# Design review: a nanobody against a YchJ-like protein

The starting design is a nanobody (VHH) that sits against the helices and strands of its target, a bacterial YchJ-like middle NTF2-like domain-containing protein.

Target sequence: MKNCYCSSDRPFADCCQLFLEGKAKPSTAEALMRSRYSAYVTVDVAYLLKTTHPSTRKLHNAETIENWAKSNSWQRLEIISIVDGGEKDKQGIVEFKVFYLDSESKPQIHHERSNFAKELGKWFFVDGKIIEIII

Starting design: QVKLQESGGGLVQPGESLTLSCAVSVRSFRLYLLGWYRQAPGKQREMVASIISPDNANYLDSVKGRFTVSRDNTKNTVKLQMNSLKPEDTAIYYCNAQRLSFSVYNEYWGQGTQVTVSS

In silico complex, binder last:
Amino acid sequence: MKNCYCSSDRPFADCCQLFLEGKAKPSTAEALMRSRYSAYVTVDVAYLLKTTHPSTRKLHNAETIENWAKSNSWQRLEIISIVDGGEKDKQGIVEFKVFYLDSESKPQIHHERSNFAKELGKWFFVDGKIIEIII
Amino acid sequence: QVKLQESGGGLVQPGESLTLSCAVSVRSFRLYLLGWYRQAPGKQREMVASIISPDNANYLDSVKGRFTVSRDNTKNTVKLQMNSLKPEDTAIYYCNAQRLSFSVYNEYWGQGTQVTVSS
């Protein structure tokens, strides 16, 4: 039994796999974010494009997404904060960190604050902002 | 503010070589997909080469075996070695940098450098 890539401590089969296979849809912005992280780990570009809001989807390049997903060794996801994004909400914000080894095997932390929107019962990733470390 | 500055373009004879270089002023340079694009008169801009790491580079089919893209993460530079140049390689060559992200990637372009291969 494999724990989910998204670090939820649930089995993958009972967590993100259901969403990636289309057997269920994420009911919250957090669930969508976790499933999108798992999609990067499994290089599921179709899922990533499908779950990006139509208004921003054209800004994303499938080849670029695939190359980045394949070039990194994904270690874990850490959810930092959530604003709204519940089952009854229509918007949500998820701030998170992803820990990974880059293409040169150097440890990296990707820190992002992402906006999500629900339309016609489906959550979509809209856009986000990288939070850079200021020293 | 991100700046990309190309250099190394010029006029050459068929069969000769050129090396293009691009200095990229960004923080966390290693997190960018770097590339070279070109645009010939009357044509759409096309990707020539892109690189994440020495083992992850992609090329336009017509330049495979002739062009080599490389990056130096210490100097924040990306280079395009162009060998066996042909008149059809004549174009303005643009440096491109794409910030890799889970969300909206940021894309930056240089001003371009002219490469002319005389016929």

All structures and binding outcomes here are predictions from modeled interfaces, not measurements. Numbering is sequential along each chain, with no antibody scheme, and target residues are marked as such.

CDR3 places F102 in a largely aromatic pocket formed by target Y40, W68, W74, F96, V98 and H110, while S101 and S103 hydrogen-bond to target E112. R99 forms a salt bridge with target E132, and R30 in CDR1 pairs with target D102 and E104. In CDR2, I52 rests against a helix at target N67.

## L31K, Q98E, S101D and F102Y

L31 lies against target Q108, Q98 grazes target T64, S101 contacts target E112 and I130, and F102 fills the pocket. The mutant's predicted binding underperforms the starting design, which remains the working design. No reliable pose emerges, so contacts cannot explain the loss, though an aspartate beside target E112 could be repelled.

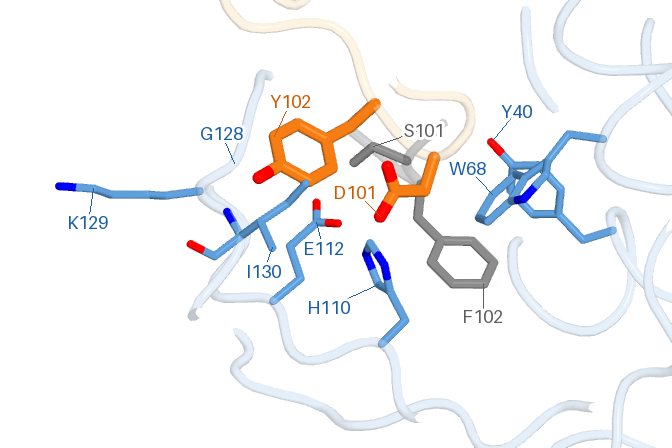
F102Y and S101D, overlaid on the earlier pose near target Y40, W68 and E112, with old side chains gray, new ones orange and target residues blue. Here and below, any dashes link polar atoms that lie close in one sampled model; the discussion ignores those that don't recur across predictions.

## V104R

V104 in CDR3 only brushes target L59, H60, F125 and G128. The mutant is predicted to bind far better and becomes the working design. Arginine lies against target L59 and hydrogen-bonds to its backbone, while N56 gains a bond to the backbone of target N67. The longer side chain probably reaches surface that valine cannot.

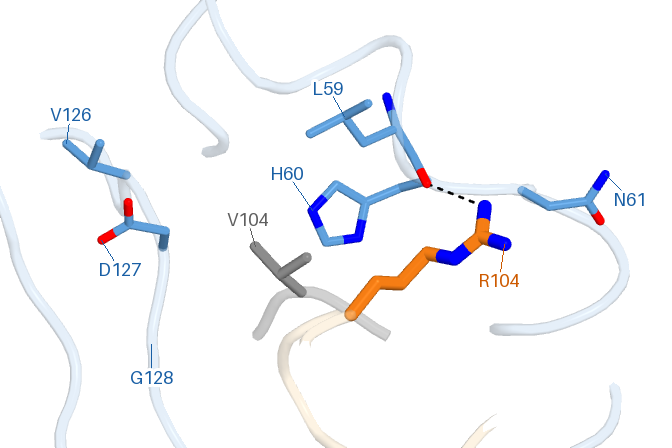
V104R beside target L59, H60 and D127.

## N58K

N58 in CDR2 touches target E63 and hydrogen-bonds to target N67. For N58K, the computed verdict is strongly unfavorable, and asparagine stays. Lysine scarcely reaches target N67, and N56 loses its bond to that residue's backbone. In this background, the two asparagines may support a shared hydrogen-bond network.

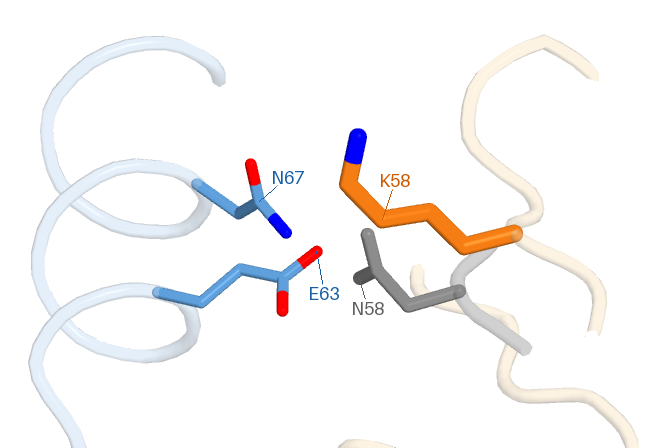
N58K beside target E63 and N67.

## N56V and Q98E

N56 in CDR2 hydrogen-bonds to the side chain and backbone of target N67, while Q98 has no lasting contact. The pair improves predicted binding and is carried forward. Valine still rests on target N67, without hydrogen bonds, and E98 finds no steady partner. The contacts do not explain the gain, and neither substitution is isolated.

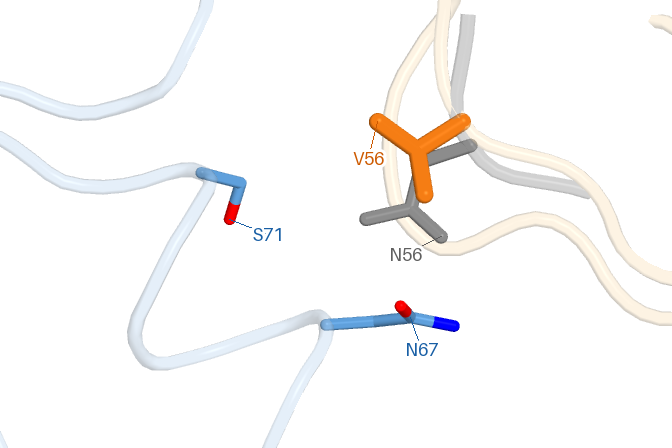
N56V near target N67 and S71.

## R30D and F102Y

R30 pairs with target E104, and F102 occupies the pocket. Modeled binding falls far below that of the working design, so both substitutions are dropped. D30 pairs with target K106 but sits near the like charge of target D102. Y102 adds contact with target M33 and Y37, while S101 loses its bond to target E112. Charge repulsion or the cost of burying a hydroxyl could be responsible.

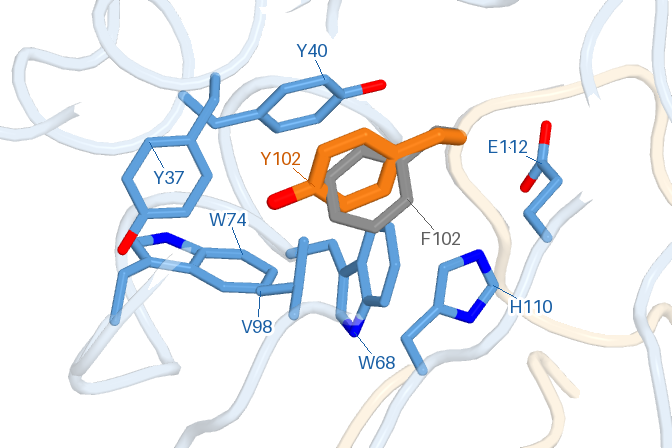
F102Y among target Y37, Y40, W68 and H110.

## R99A and R104E

R99 contacts target I130 and E132, and R104 leans on target L59. This mutant is expected to bind worse, so both arginines stay. Alanine gives up the salt bridge, and the new glutamate moves to target K129 and I130. Removing positive charge near target D127 and E132 plausibly outweighs the contacts gained.

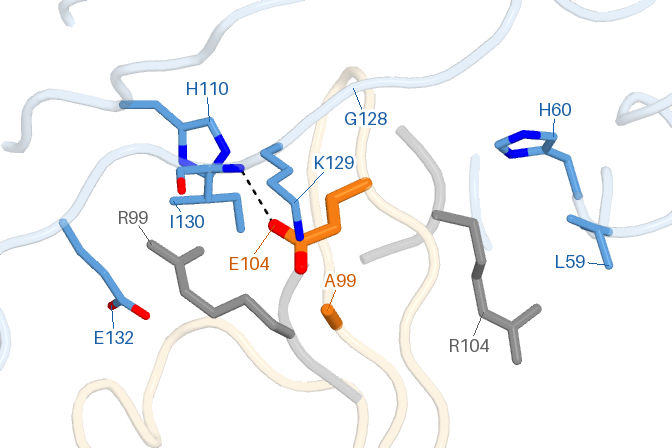
R99A and R104E near target L59, I130 and E132.

## S53N and Y105N

S53 in CDR2 skims target S103, and Y105 in CDR3 rests on target I130. The predicted verdict is favorable, and both substitutions join the working design. N53 hydrogen-bonds to target S71 and sits against target S103, while N105 keeps the contact with target I130. Asparagine's extra reach at 53 is a plausible cause, but the two effects are not separated.

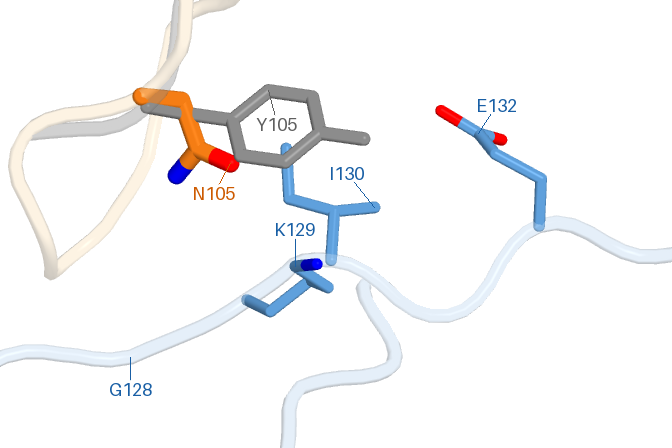
Y105N near target K129, I130 and E132.

## N58K and S103G

N58 now only grazes target E63 and N67. Binder S103 hydrogen-bonds to target E112 and G128 and touches target F125. The pair has little effect on predicted binding and is not kept. K58 forms a salt bridge with target E63, and G103 bonds to target E112 through its backbone. Lysine may be tolerated now because, with valine at 56, there is no N56 bond to lose.

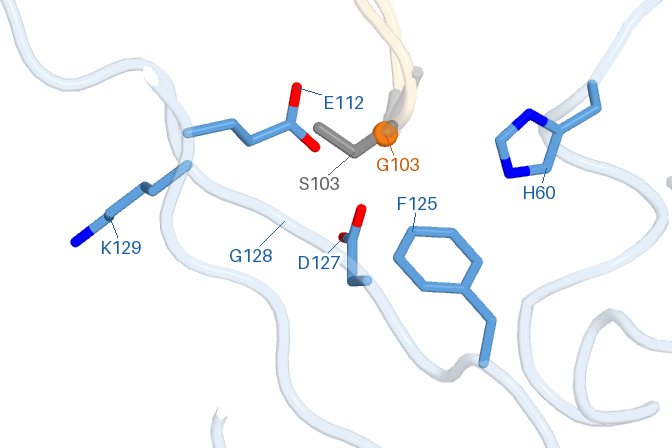
S103G near target E112, F125 and G128.

## L100P and S101T

In CDR3, L100 lies on target W68, and S101 contacts target E112 and I130. The mutant's computed binding greatly underperforms the working design, which stands. Proline still touches target W68, but threonine lacks the bond to target E112. The pose shifts, costing CDR2 contacts with target N67, W68 and S71. Proline's rigid backbone or threonine's branching may distort the loop.

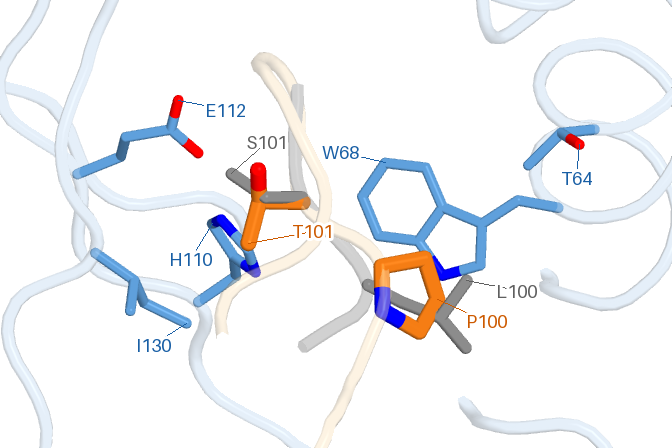
L100P and S101T near target W68, H110 and E112.

## I52L and S103G

I52 touches target N67 and W68, and binder S103 meets target E112, F125 and G128. The mutant is predicted to bind about equally and is set aside. Leucine keeps only target N67, and S101 loses its bond to target E112. New backbone bonds, from F102 to target E112 and from R104 to target D127, may compensate.

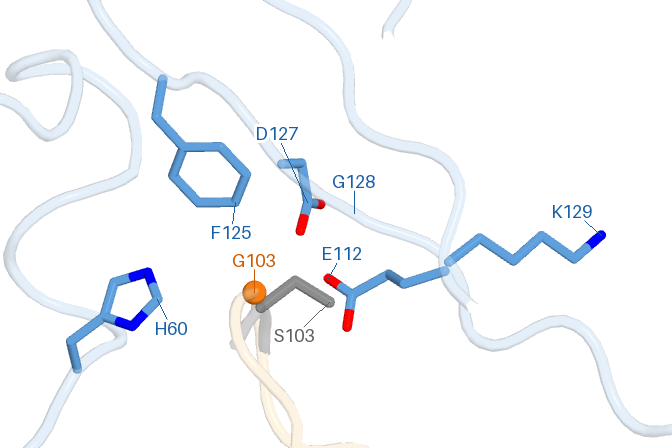
S103G beside target E112, D127 and G128.

## S103G

Here the serine contacting target E112, F125 and G128 changes alone. The modeled verdict is neutral, and the working design is unchanged. The side-chain contacts vanish, but the backbone at 102 and 103 bonds to target E112, and R104 engages target D127. This looks like an even trade.

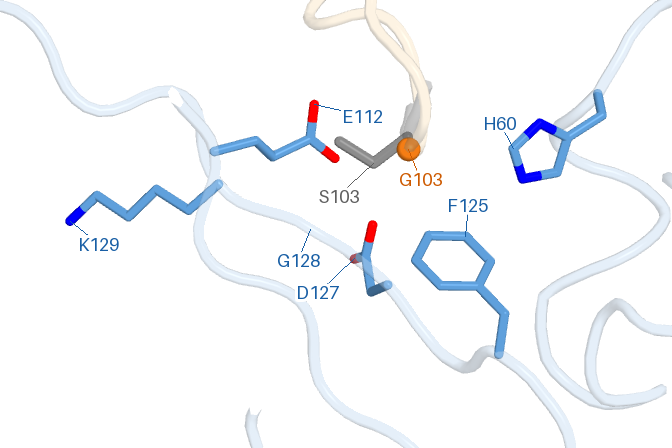
S103G with target H60, E112, F125 and D127.

## F102L and S103G

F102 fills the pocket, with binder S103 next to target E112. Together the substitutions weaken predicted binding and are not adopted. Leucine keeps most pocket contacts but misses target V98. Since S103G alone is neutral, the likely cause is leucine, which is smaller and has no ring to set against the aromatic lining.

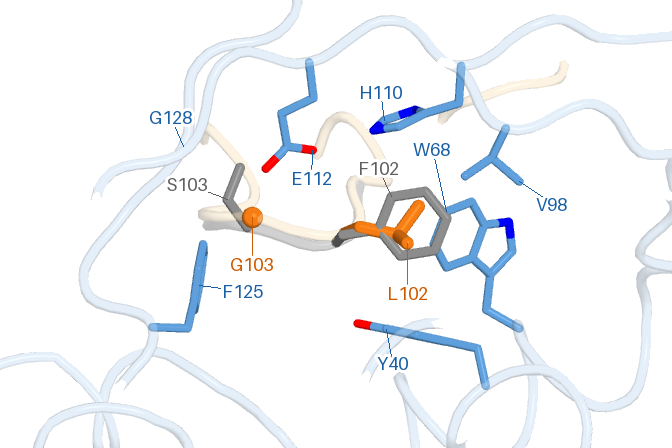
F102L and S103G among target Y40, W68, V98 and E112.

## L33V and R104N

L33 in CDR1 lightly touches target T64, while R104 lies along target L59 and bonds to its backbone. Predicted binding trails the working design by a wide margin, and neither substitution is kept. V33 contacts the target much as leucine does. N104 bonds to target H60 but leaves target L59, so the loss of arginine's reach and charge is the likelier cause, though it is not isolated.

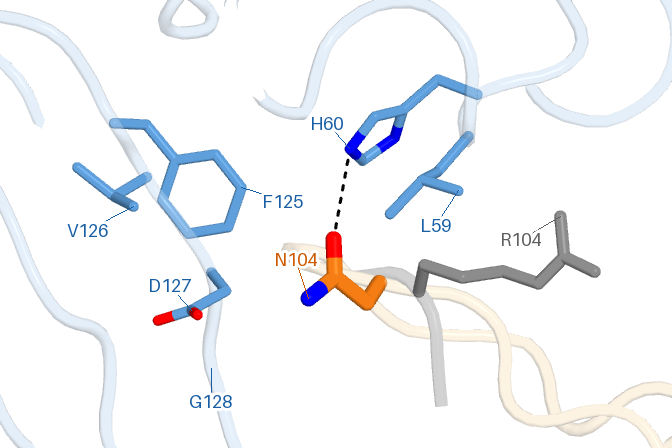
R104N near target L59, H60 and D127.

## L31F and S103A

L31 rests on target Q108, and binder S103 bonds to target E112 and G128. The mutant is expected to bind far worse and is dropped. Both new residues keep the old packing, but the serine hydroxyl is gone, S101 loses target E112, and framework N73 loses target E104. Bulk at 31, or a methyl group in a polar spot at 103, could be to blame.

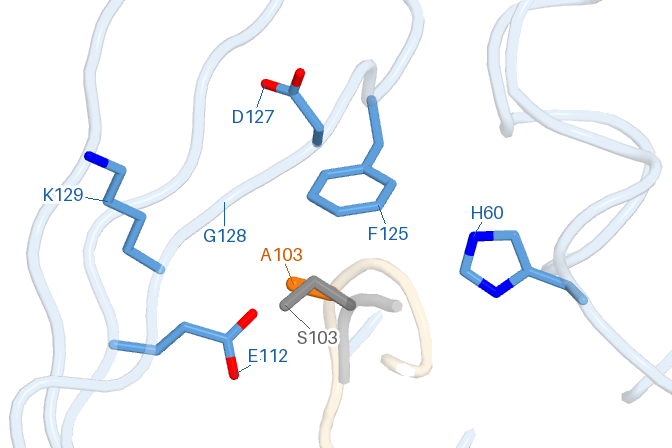
S103A near target E112, F125 and G128.

## F102H and S103G

F102 sits among the target's aromatics, and binder S103 bonds to target E112. The computed verdict is strongly unfavorable, leaving the working design as it is. H102 merely brushes target Y40 and H60, and G103 makes no bond to target E112. Because glycine alone is tolerated, histidine is probably too polar to hold the loop in this pocket.

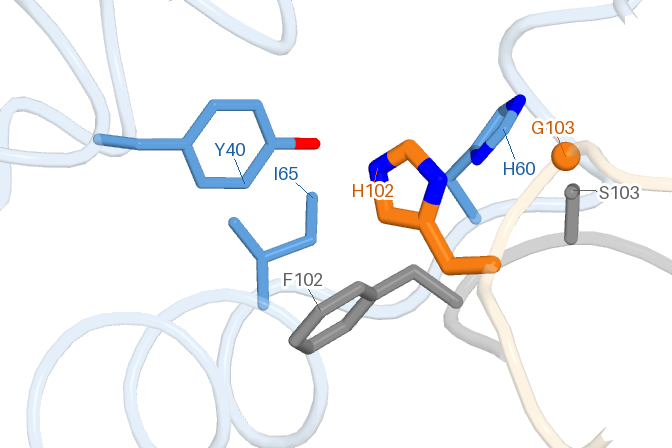
F102H and S103G near target Y40, H60 and I65, with the old binder overlaid on the new pose.

## L31A, I52L, N58K and S103G

L31 touches target Q108, I52 touches target N67 and W68, N58 grazes target E63 and N67, and binder S103 bonds to target E112. The combination improves predicted binding and becomes the working design. A31 only skims target Y100, L52 keeps target N67, and K58 forms a salt bridge with target E63. F102 gains target Y37, and the CDR3 backbone bonds to target E112 and D127.

L31A is the only substitution absent from the neutral mutants. A smaller residue there may let the binder settle more closely, but the gain could require the combination.

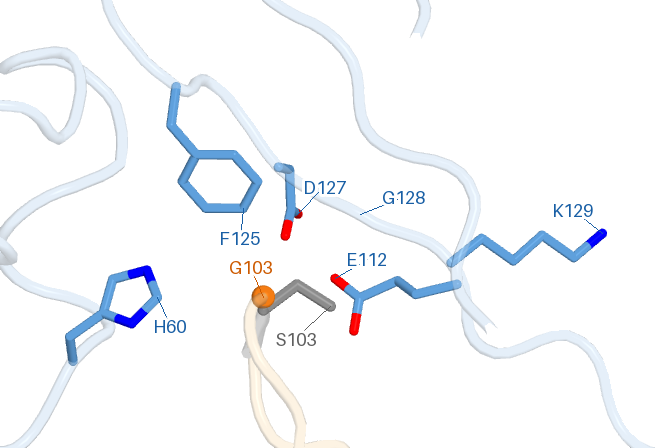
S103G alongside target E112, F125 and D127.

## R30E and R99E

R30 pairs with target D102 and E104, and R99 with target E132. The mutant's modeled binding falls far short of the working design, and the arginines stay. E30 touches target Q108 and E99 bonds to the backbone of target I130, but the salt bridges are gone. Placing acids opposite acidic loops probably turns attraction into repulsion.

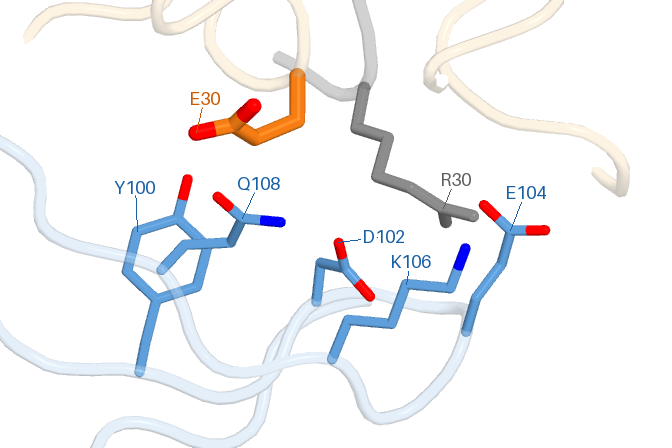
R30E near target D102, E104 and Q108.

## R27W, N53Y, S101E and G103E

R27 in CDR1 brushes target I133 and I135, N53 bonds to target S71, S101 touches target I130, and G103 bonds to target E112. The mutant is predicted to bind far worse and is discarded. Its pose is too uncertain to assign contacts. Glutamates flanking F102 could crowd the site and repel target E112 and D127, though the new aromatics may also contribute.

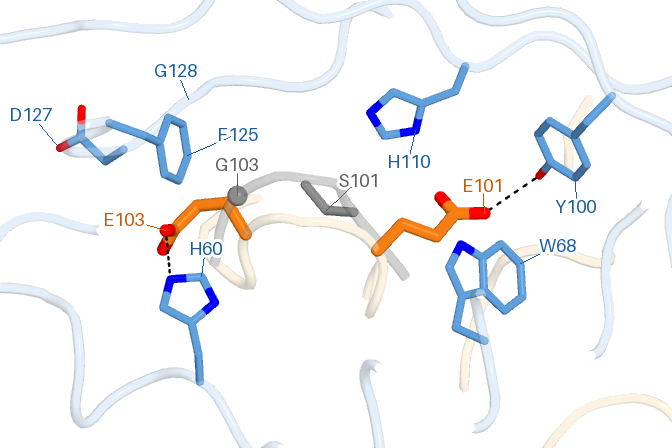
S101E and G103E near target W68, H110, F125 and D127.

## The final design and what the target favors

The best design carries L31A, I52L, S53N, N56V, N58K, Q98E, S103G, V104R and Y105N. It is predicted to bind far better than the start, with a confidently modeled interface.

Final design: QVKLQESGGGLVQPGESLTLSCAVSVRSFRAYLLGWYRQAPGKQREMVASILNPDVAKYLDSVKGRFTVSRDNTKNTVKLQMNSLKPEDTAIYYCNAERLSFGRNNEYWGQGTQVTVSS

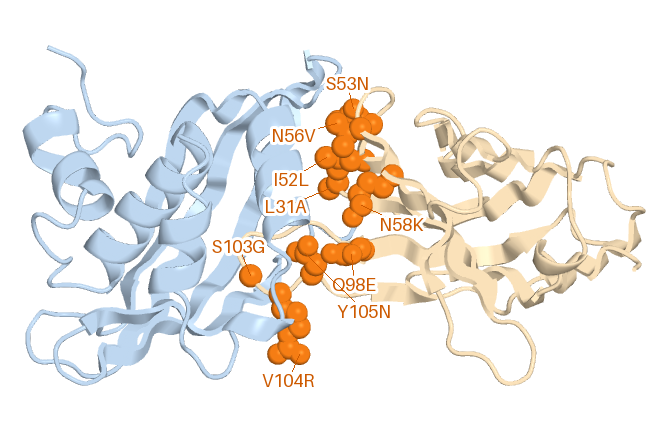
The final complex, with the target pale blue, the binder pale orange and side chains that differ from the start as orange spheres.

The predictions favor phenylalanine at binder position 102 for the aromatic pocket, with L100 against target W68. They favor small neighbors: serine at 101, and serine or glycine at 103 to bond with target E112. Around this core they favor positive charge, with R30 facing target D102 and E104, R99 facing target E132, and R104 spanning target L59 and D127. V104R is the only gain traced to a single substitution.

Along the target helix from E63 to S71, the favored set is L52, N53, V56 and K58, accompanied by a small residue at 31. These are supported only in combinations, and K58 fares badly in the earlier background containing N56.

The predictions argue against leucine or histidine at 102. Less directly, since the substitutions come in groups, they also argue against tyrosine there, proline at 100, alanine at 103, phenylalanine at 31, asparagine at 104, and acids at 30, 99, 101, 103 or 104.